# Antibody Fv design against a DUF3847 domain-containing protein

## The starting design

The binder is an antibody Fv, and its target is a DUF3847 domain-containing protein, or possibly one domain of it. All structures and outcomes here are computed predictions that no experiment has verified. Numbering runs sequentially along each chain, without an antibody numbering scheme.

Target sequence: MNRVEKLLIKAQEISEIKRKERLRNMTDEELDNRIEQLRTELGISKEQYESPGFHSWLMNKVQQLRGELDEKN

Starting design: VH: QVQLQESGPGLVKPSETLSLTCSVSGGLLRYRQWTWIRQPPGKGLEWVGYIYASGTAYYNPSLKSRITISVAPSKNHFSLELTSMTAADTAVYYCARASPTLFEAIEYWGQGTLVTVSS VL: DIVMTQSPVSLPVTPGEPASISCNSSQSLLDSNGNNYLDWYLQKPGQSPKLMIYLVSNRAFGVPDRFSGSGSGTDFTLKISRVEAEDVGVYYCMQHLQIPRTFGPGTRVDIK

The predicted pose of the binder on its target:
Amino acid sequence: MNRVEKLLIKAQEISEIKRKERLRNMTDEELDNRIEQLRTELGISKEQYESPGFHSWLMNKVQQLRGELDEKN
Amino acid sequence: QVQLQESGPGLVKPSETLSLTCSVSGGLLRYRQWTWIRQPPGKGLEWVGYIYASGTAYYNPSLKSRITISVAPSKNHFSLELTSMTAADTAVYYCARASPTLFEAIEYWGQGTLVTVSS
Amino acid sequence: DIVMTQSPVSLPVTPGEPASISCNSSQSLLDSNGNNYLDWYLQKPGQSPKLMIYLVSNRAFGVPDRFSGSGSGTDFTLKISRVEAEDVGVYYCMQHLQIPRTFGPGTRVDIK
């Protein structure tokens, strides 16, 4: 799996966490730790994650990564 | 199960500072928006602001100069201070939690506490 | 600030009949990614508000499927397919595209 595919999967997972109410198999601690891990792996600071514009930034990043992946294919 | 309970004085004198605390049980503080909302008697809801456990806070601009929201993570509390109270600030005050899921919809609400400003 | 309006102000309903509540925003709630940041809350008499619908059309946990939401941009609707006695209360829409988060003025649903 190339670097762009890995980044896309991680960014999509953060977006899915934000979207879904029913991560029933995760405790609050597991959810928080997964958010921390993904944020760190993507190079997203706590301040950026907590900013009001983060959702829009994240989805734009996902679109960018999808475009990069399509160009390489 | 997450539970939130407001505590603080029910009566505040004009020009004085309101201080409310929300006790949180059954959940973790990180990555949630710990929110204050108020409702004047017989009226609609007004969002006051929220704070993350990190200390990052966002306030309603209409109240911004008078609001301080803070968090005490070691106590599982967050609090609201509202200065220079007037009769217009009489309301039921709710603490609430917006989840890191559901696009931060406000899924848990406290029972609310009535704060009356009277001379 | 995004101003939210609701209609009607009061909606008397006959049990078993449908109900429809409108919510309008002063500017679009649609972000660049196609999400409309509009939620619905119910405040039953004497109770705190409760989340019913998030992002226009998604029912919160435990919310019956007789509740449905629709709309986009500036115009949104909450529908109850068959009103029950437990559905009585004030329904608020709320936008959270921008700070401050703002609520509509509420629509009171009562049984006739």

The Fv sits on a mostly helical surface. Heavy-chain CDR-H1 lies along an acidic helix bearing target Asp28, Asp32 and Glu36, while CDR-H2 gathers around target Glu50. CDR-H3 reaches target Lys18, Leu31 and Ile35, and the light chain touches target Arg24, Pro52, His55 and Met59, among others. Each round is compared with the baseline, the best design so far.

## CDR-H1 and the acidic helix

Round 1 combines heavy-chain Y31L and R32Y, and predicted affinity is maintained. Tyr31 packs against target Asp32, Ile35, Glu36 and Tyr49 and hydrogen-bonds to Glu36 and Arg39. Leucine keeps the Ile35 and Tyr49 packing and bonds to Asp32 through its backbone. Tyr32 gives up the arginine's salt bridges to target Asp28 and Asp32. The pose shifts, with heavy-chain Leu29 replacing Leu28 against the helix, which may offset the losses. The baseline stays.

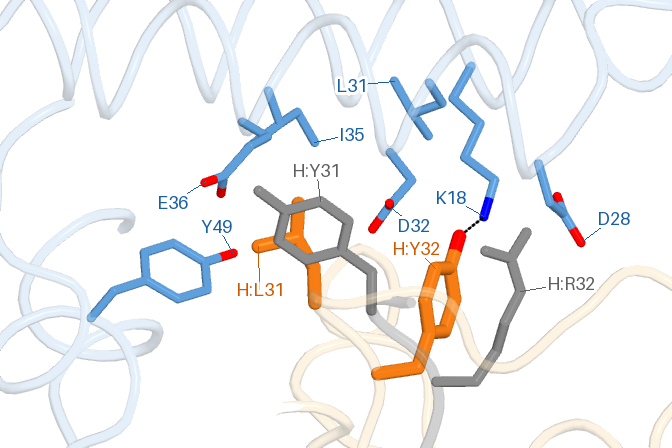
Heavy-chain Y31L and R32Y near target Asp28, Asp32, Ile35 and Tyr49, with old side chains gray, new ones orange and target residues blue. Here and below, any dashes link polar atoms that lie close in one sampled model; the text counts only contacts that most of the models share.

With heavy-chain L28I and R30S in place in round 2, the binder is predicted to match the baseline. Ile28 packs on target Asp28 and Glu29 as leucine does, but lacks the backbone hydrogen bond. Ser30 bonds to target Asp32, which arginine only grazes, while heavy-chain Tyr31 loses its packing on Glu36. These small trades seem to cancel, and neither substitution is kept.

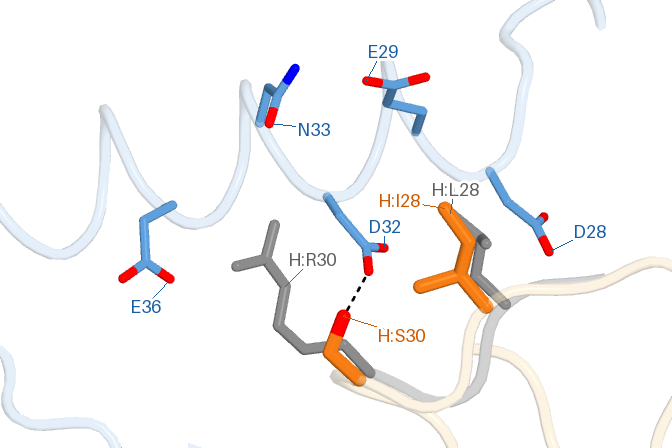
Heavy-chain L28I and R30S beside target Asp28, Glu29, Asp32 and Glu36.

## CDR-H3, CDR-H2 and CDR-L1

Round 3 tries heavy-chain F103G, and the binder is expected to bind about as well as before. Glycine loses the ring's packing on target Lys18, Arg19 and His55 but retains the backbone-to-backbone hydrogen bond with Lys18. Heavy-chain Arg30 also gains a salt bridge to target Glu36. The ring appears dispensable in this pose, and the baseline is unchanged.

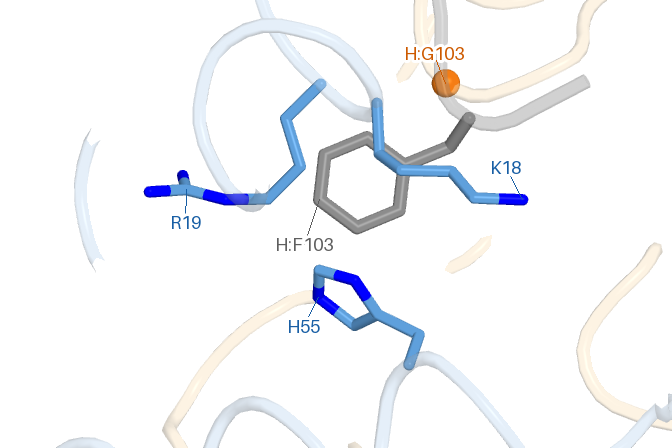
Heavy-chain F103G with target Lys18, Arg19 and His55.

Round 4 sets heavy-chain S54N against the baseline, and the prediction comes out worse. Ser54 hydrogen-bonds to target Glu50. The larger asparagine may fit poorly there, but the variant has no reliable pose to show the cause. Serine stays.

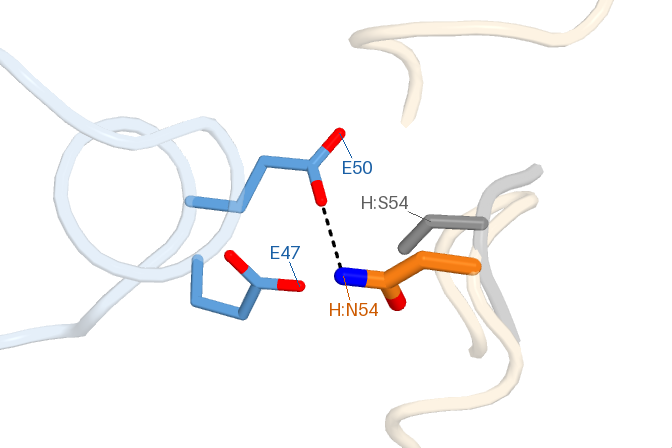
Heavy-chain S54N near target Glu47 and Glu50.

In the heavy-chain S99T variant of round 5, modelled recognition of the target is intact. Neither side chain makes a lasting target contact, so the extra methyl group has little to act on. A new hydrogen bond from light-chain Ser32 to target Asn60 brings no clear benefit, and the substitution is set aside.

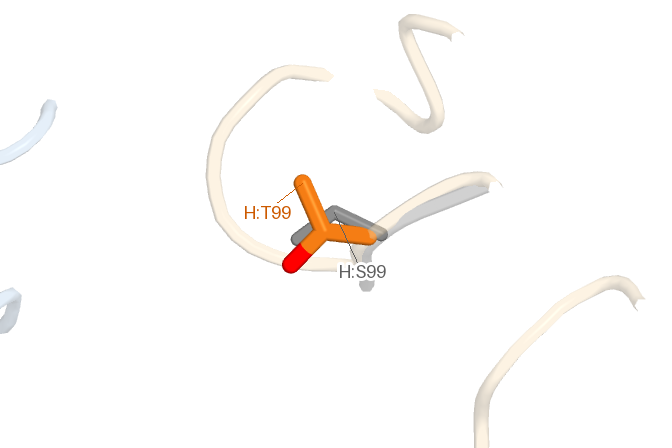
Heavy-chain S99T, with no target residue near enough to draw.

Round 6 pairs heavy-chain F103Y with light-chain N33F, and computed affinity holds level. Tyr103 keeps the phenylalanine's contacts and adds a hydrogen bond to target Arg19. Phe33 packs on target Met59, as asparagine does. Elsewhere, light-chain Asp31 bonds to target His55, and heavy-chain Arg30 pairs with Glu36 but approaches the like-charged Lys46. The additions bring no net gain and are not kept.

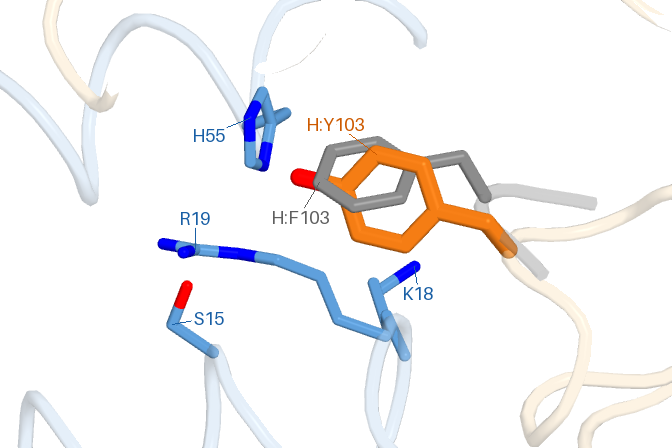
Heavy-chain F103Y with target Ser15, Lys18, Arg19 and His55.

With heavy-chain Y52L in round 7, the binder appears to equal the baseline in the model. Tyr52 packs on target Glu50, which leucine hardly reaches, and heavy-chain Ser54, Thr56 and Tyr58 all lose their hydrogen bonds to it. Heavy-chain Tyr31 picks up Glu50 instead, and Arg30 pairs with target Glu36, perhaps compensating. Tyr52 stays. Losing the Ser54 bond is evidently tolerable here, so that loss alone is unlikely to explain round 4.

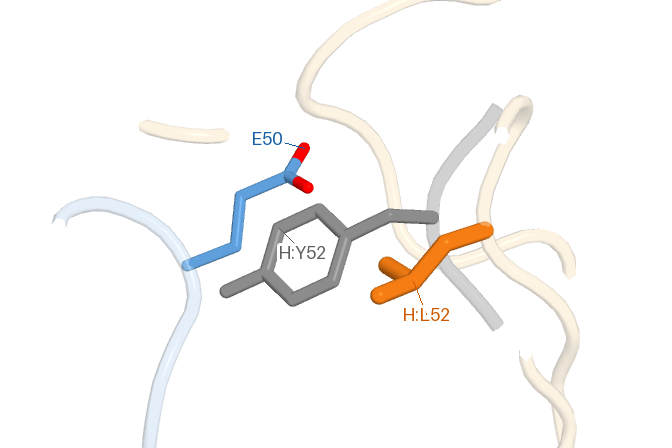
Heavy-chain Y52L beside target Glu50.

## Loops facing charged target residues

Round 8 brings heavy-chain Y31K and F103R, and predicted binding ends up weaker. No dependable pose emerges. Lysine removes the ring lying on target Ile35 and Tyr49, while arginine puts a positive charge where Phe103 meets target Lys18 and Arg19. Either could be responsible, and both are dropped.

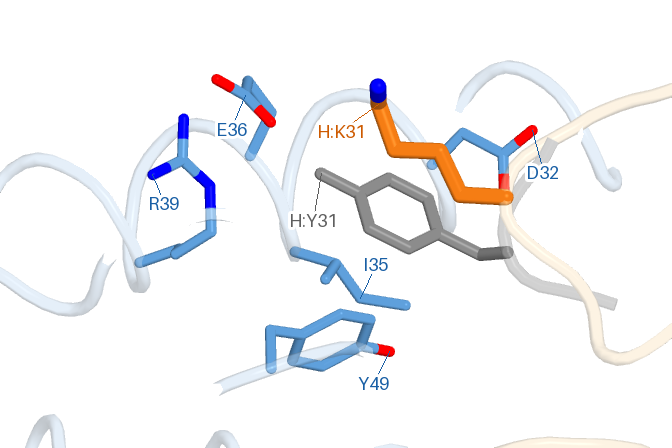
Heavy-chain Y31K among target Asp32, Ile35, Glu36, Arg39 and Tyr49.

Round 9 compares heavy-chain A53D plus F103G with the baseline, and the two designs are predicted to be equivalent. Ala53 has no steady contact, whereas aspartate forms a salt bridge with target Lys46 but sits near the negative Glu50. Attraction and repulsion plausibly cancel. Gly103 again keeps just the backbone bond to target Lys18, and the baseline stands.

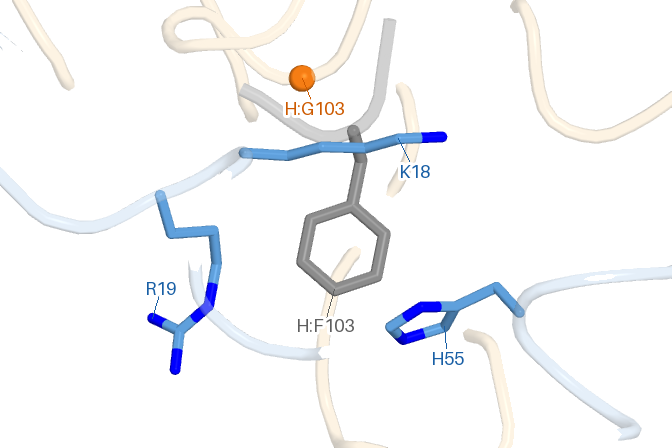
Heavy-chain F103G shown against target Lys18, Arg19 and His55.

In round 10, with heavy-chain Y31E and light-chain A60L, predicted recognition is poorer. The model finds no trustworthy pose. Glutamate replaces the Tyr31 ring beside target Asp32 and Glu36, where repulsion is plausible. Leucine also adds bulk where Ala60 only brushes target Glu21, so the blame cannot be assigned. Neither is kept.

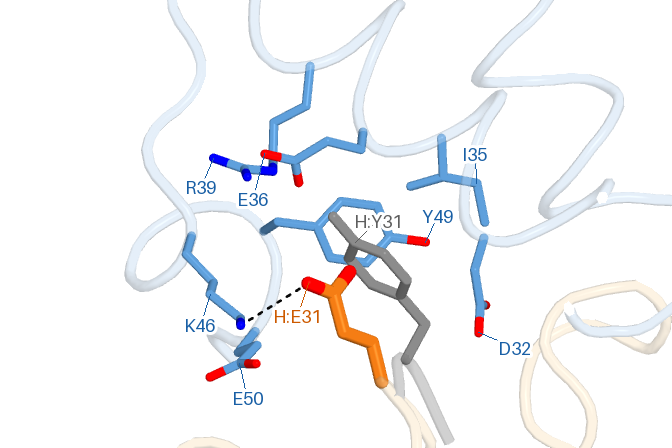
Heavy-chain Y31E near target Asp32, Ile35, Glu36, Arg39 and Tyr49.

Round 11 makes light-chain F61T, and expected affinity is about the same. Phe61 packs on target Arg24 and bonds to Glu21 through its backbone, while threonine holds no steady contact. This edge of the interface seems to contribute little, and the baseline is retained.

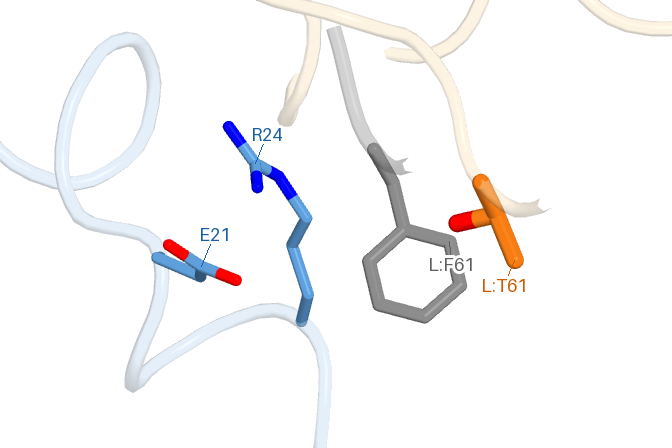
Light-chain F61T with target Glu21 and Arg24.

## CDR-H3 and the surrounding loops

With heavy-chain T101Q in round 12, the binder is predicted to outbind the baseline. Threonine packs only on target Leu31, while the longer glutamine also reaches Leu23 and Arg24. Heavy-chain Pro100 gains packing on Leu31, and the backbone of light-chain Arg59 bonds to target Arg24. A closer fit across this patch may explain the gain. T101Q is carried forward as the new baseline.

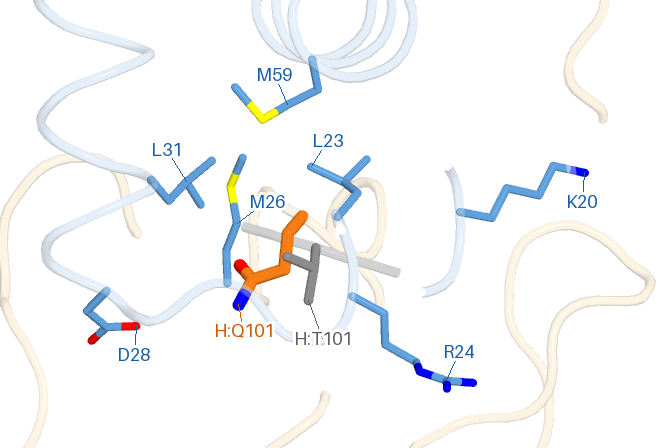
Heavy-chain T101Q near target Leu23, Arg24 and Leu31.

As for heavy-chain Y58F and Q101A in round 13, modelled binding stays about level. Phe58 still packs on target Pro52 but lacks the hydroxyl that bonds to the Glu50 backbone. Ala101 only skims target Leu23, Arg24 and Leu31. That this costs so little suggests glutamine's packing is not the whole explanation for round 12. The baseline keeps Tyr58 and Gln101.

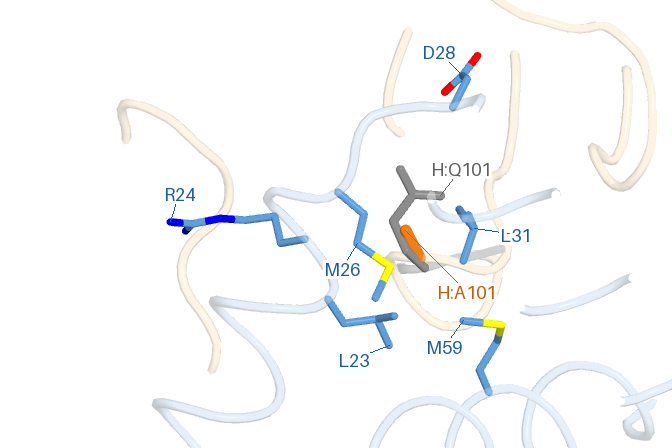
Heavy-chain Q101A near target Leu23, Arg24 and Leu31.

Round 14 tests heavy-chain Y31L with light-chain F61T, and the prediction falls below the baseline. Leu31 packs on target Asp32, Ile35 and Tyr49 but loses the tyrosine's hydrogen bonds to Glu36 and Arg39. Thr61 gives up what is now only a faint touch on target Arg24 and Asn25. Heavy-chain Pro100 and Gln101 also lose packing on target Leu31 and Leu23, respectively, despite new contacts elsewhere. Both substitutions appear in earlier neutral variants, so their combination or the changed baseline may matter. Both are dropped.

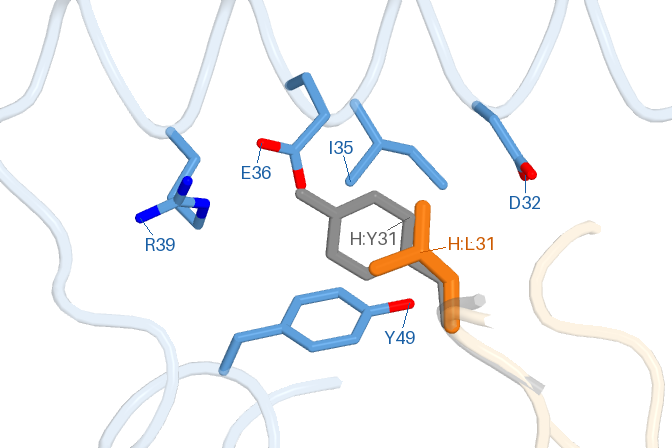
Heavy-chain Y31L among target Asp32, Ile35, Glu36, Arg39 and Tyr49.

In round 15, with heavy-chain F103G and light-chain H96S, predicted recognition of the target is far better. In this baseline Phe103 packs on target Leu23, Met59, Asn60 and Gln63, while glycine just grazes His55. Neither residue at light-chain position 96 makes a steady target contact.

The pose shifts: heavy-chain Ser99 now packs on target Lys18, though Arg32 and Arg97 also approach that positive charge, and Arg97 loses its salt bridge to target Asp28. These changes do not readily explain so large a gain. The smaller side chains may let the loops settle differently, but F103G is neutral on the earlier baseline and H96S is never tested alone, so neither earns sole credit. Both are kept.

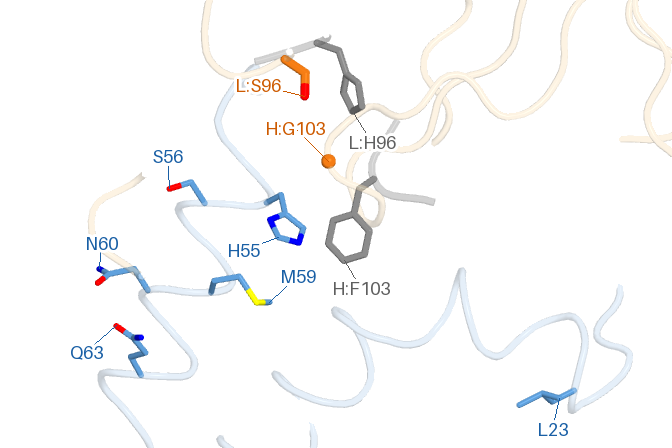
Heavy-chain F103G and light-chain H96S near target Leu23, His55, Met59, Asn60 and Gln63.

## The resulting complex

The best design carries heavy-chain T101Q and F103G and light-chain H96S. It has a confidently modelled interface and is predicted to bind far better than the starting design.

Final design: VH: QVQLQESGPGLVKPSETLSLTCSVSGGLLRYRQWTWIRQPPGKGLEWVGYIYASGTAYYNPSLKSRITISVAPSKNHFSLELTSMTAADTAVYYCARASPQLGEAIEYWGQGTLVTVSS VL: DIVMTQSPVSLPVTPGEPASISCNSSQSLLDSNGNNYLDWYLQKPGQSPKLMIYLVSNRAFGVPDRFSGSGSGTDFTLKISRVEAEDVGVYYCMQSLQIPRTFGPGTRVDIK

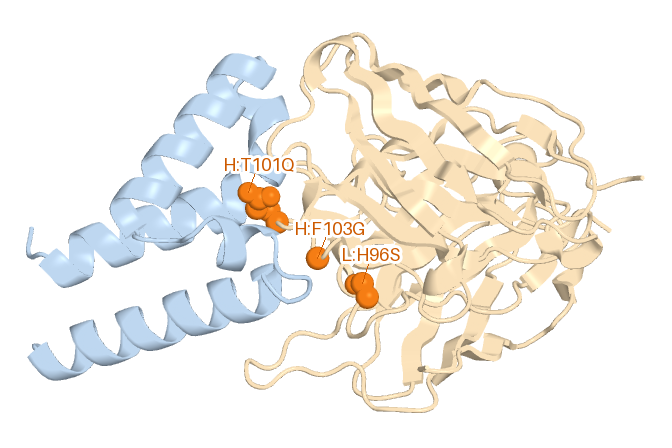
The whole final complex, with the target pale blue, the binder pale orange and side chains that differ from the start as orange spheres.

## What the target wants from a binder

Along the acidic helix, the predictions favor a tyrosine at heavy-chain position 31, covering target Ile35 and Tyr49. Heavy-chain Arg30 and Arg32 complement target Glu36, Asp28 and Asp32, although both are replaceable in the variants tried. Around target Glu50, the favored design keeps the small hydroxyl side chains of heavy-chain Ser54 and Thr56, with rings at positions 52 and 58 packing on Glu50 and Pro52.

In CDR-H3, the predictions favor glutamine at 101, which ends up packing on target Lys18 and bonding to Tyr49, though alanine is tolerated in round 13. They also favor glycine at heavy-chain 103 together with serine at light-chain 96. In the resulting pose, light-chain Asp31, Asn33 and Tyr37 supply hydrogen bonds around target His55 and Ser56.

The predictions argue against asparagine at heavy-chain 54 and against pairing heavy-chain Y31L with light-chain F61T. Charge at heavy-chain 31 and arginine at 103 are also suspect, though tested only in combinations. Extra hydrogen bonds or salt bridges often leave predicted binding unchanged, so each substitution is best judged in the context of the whole pose.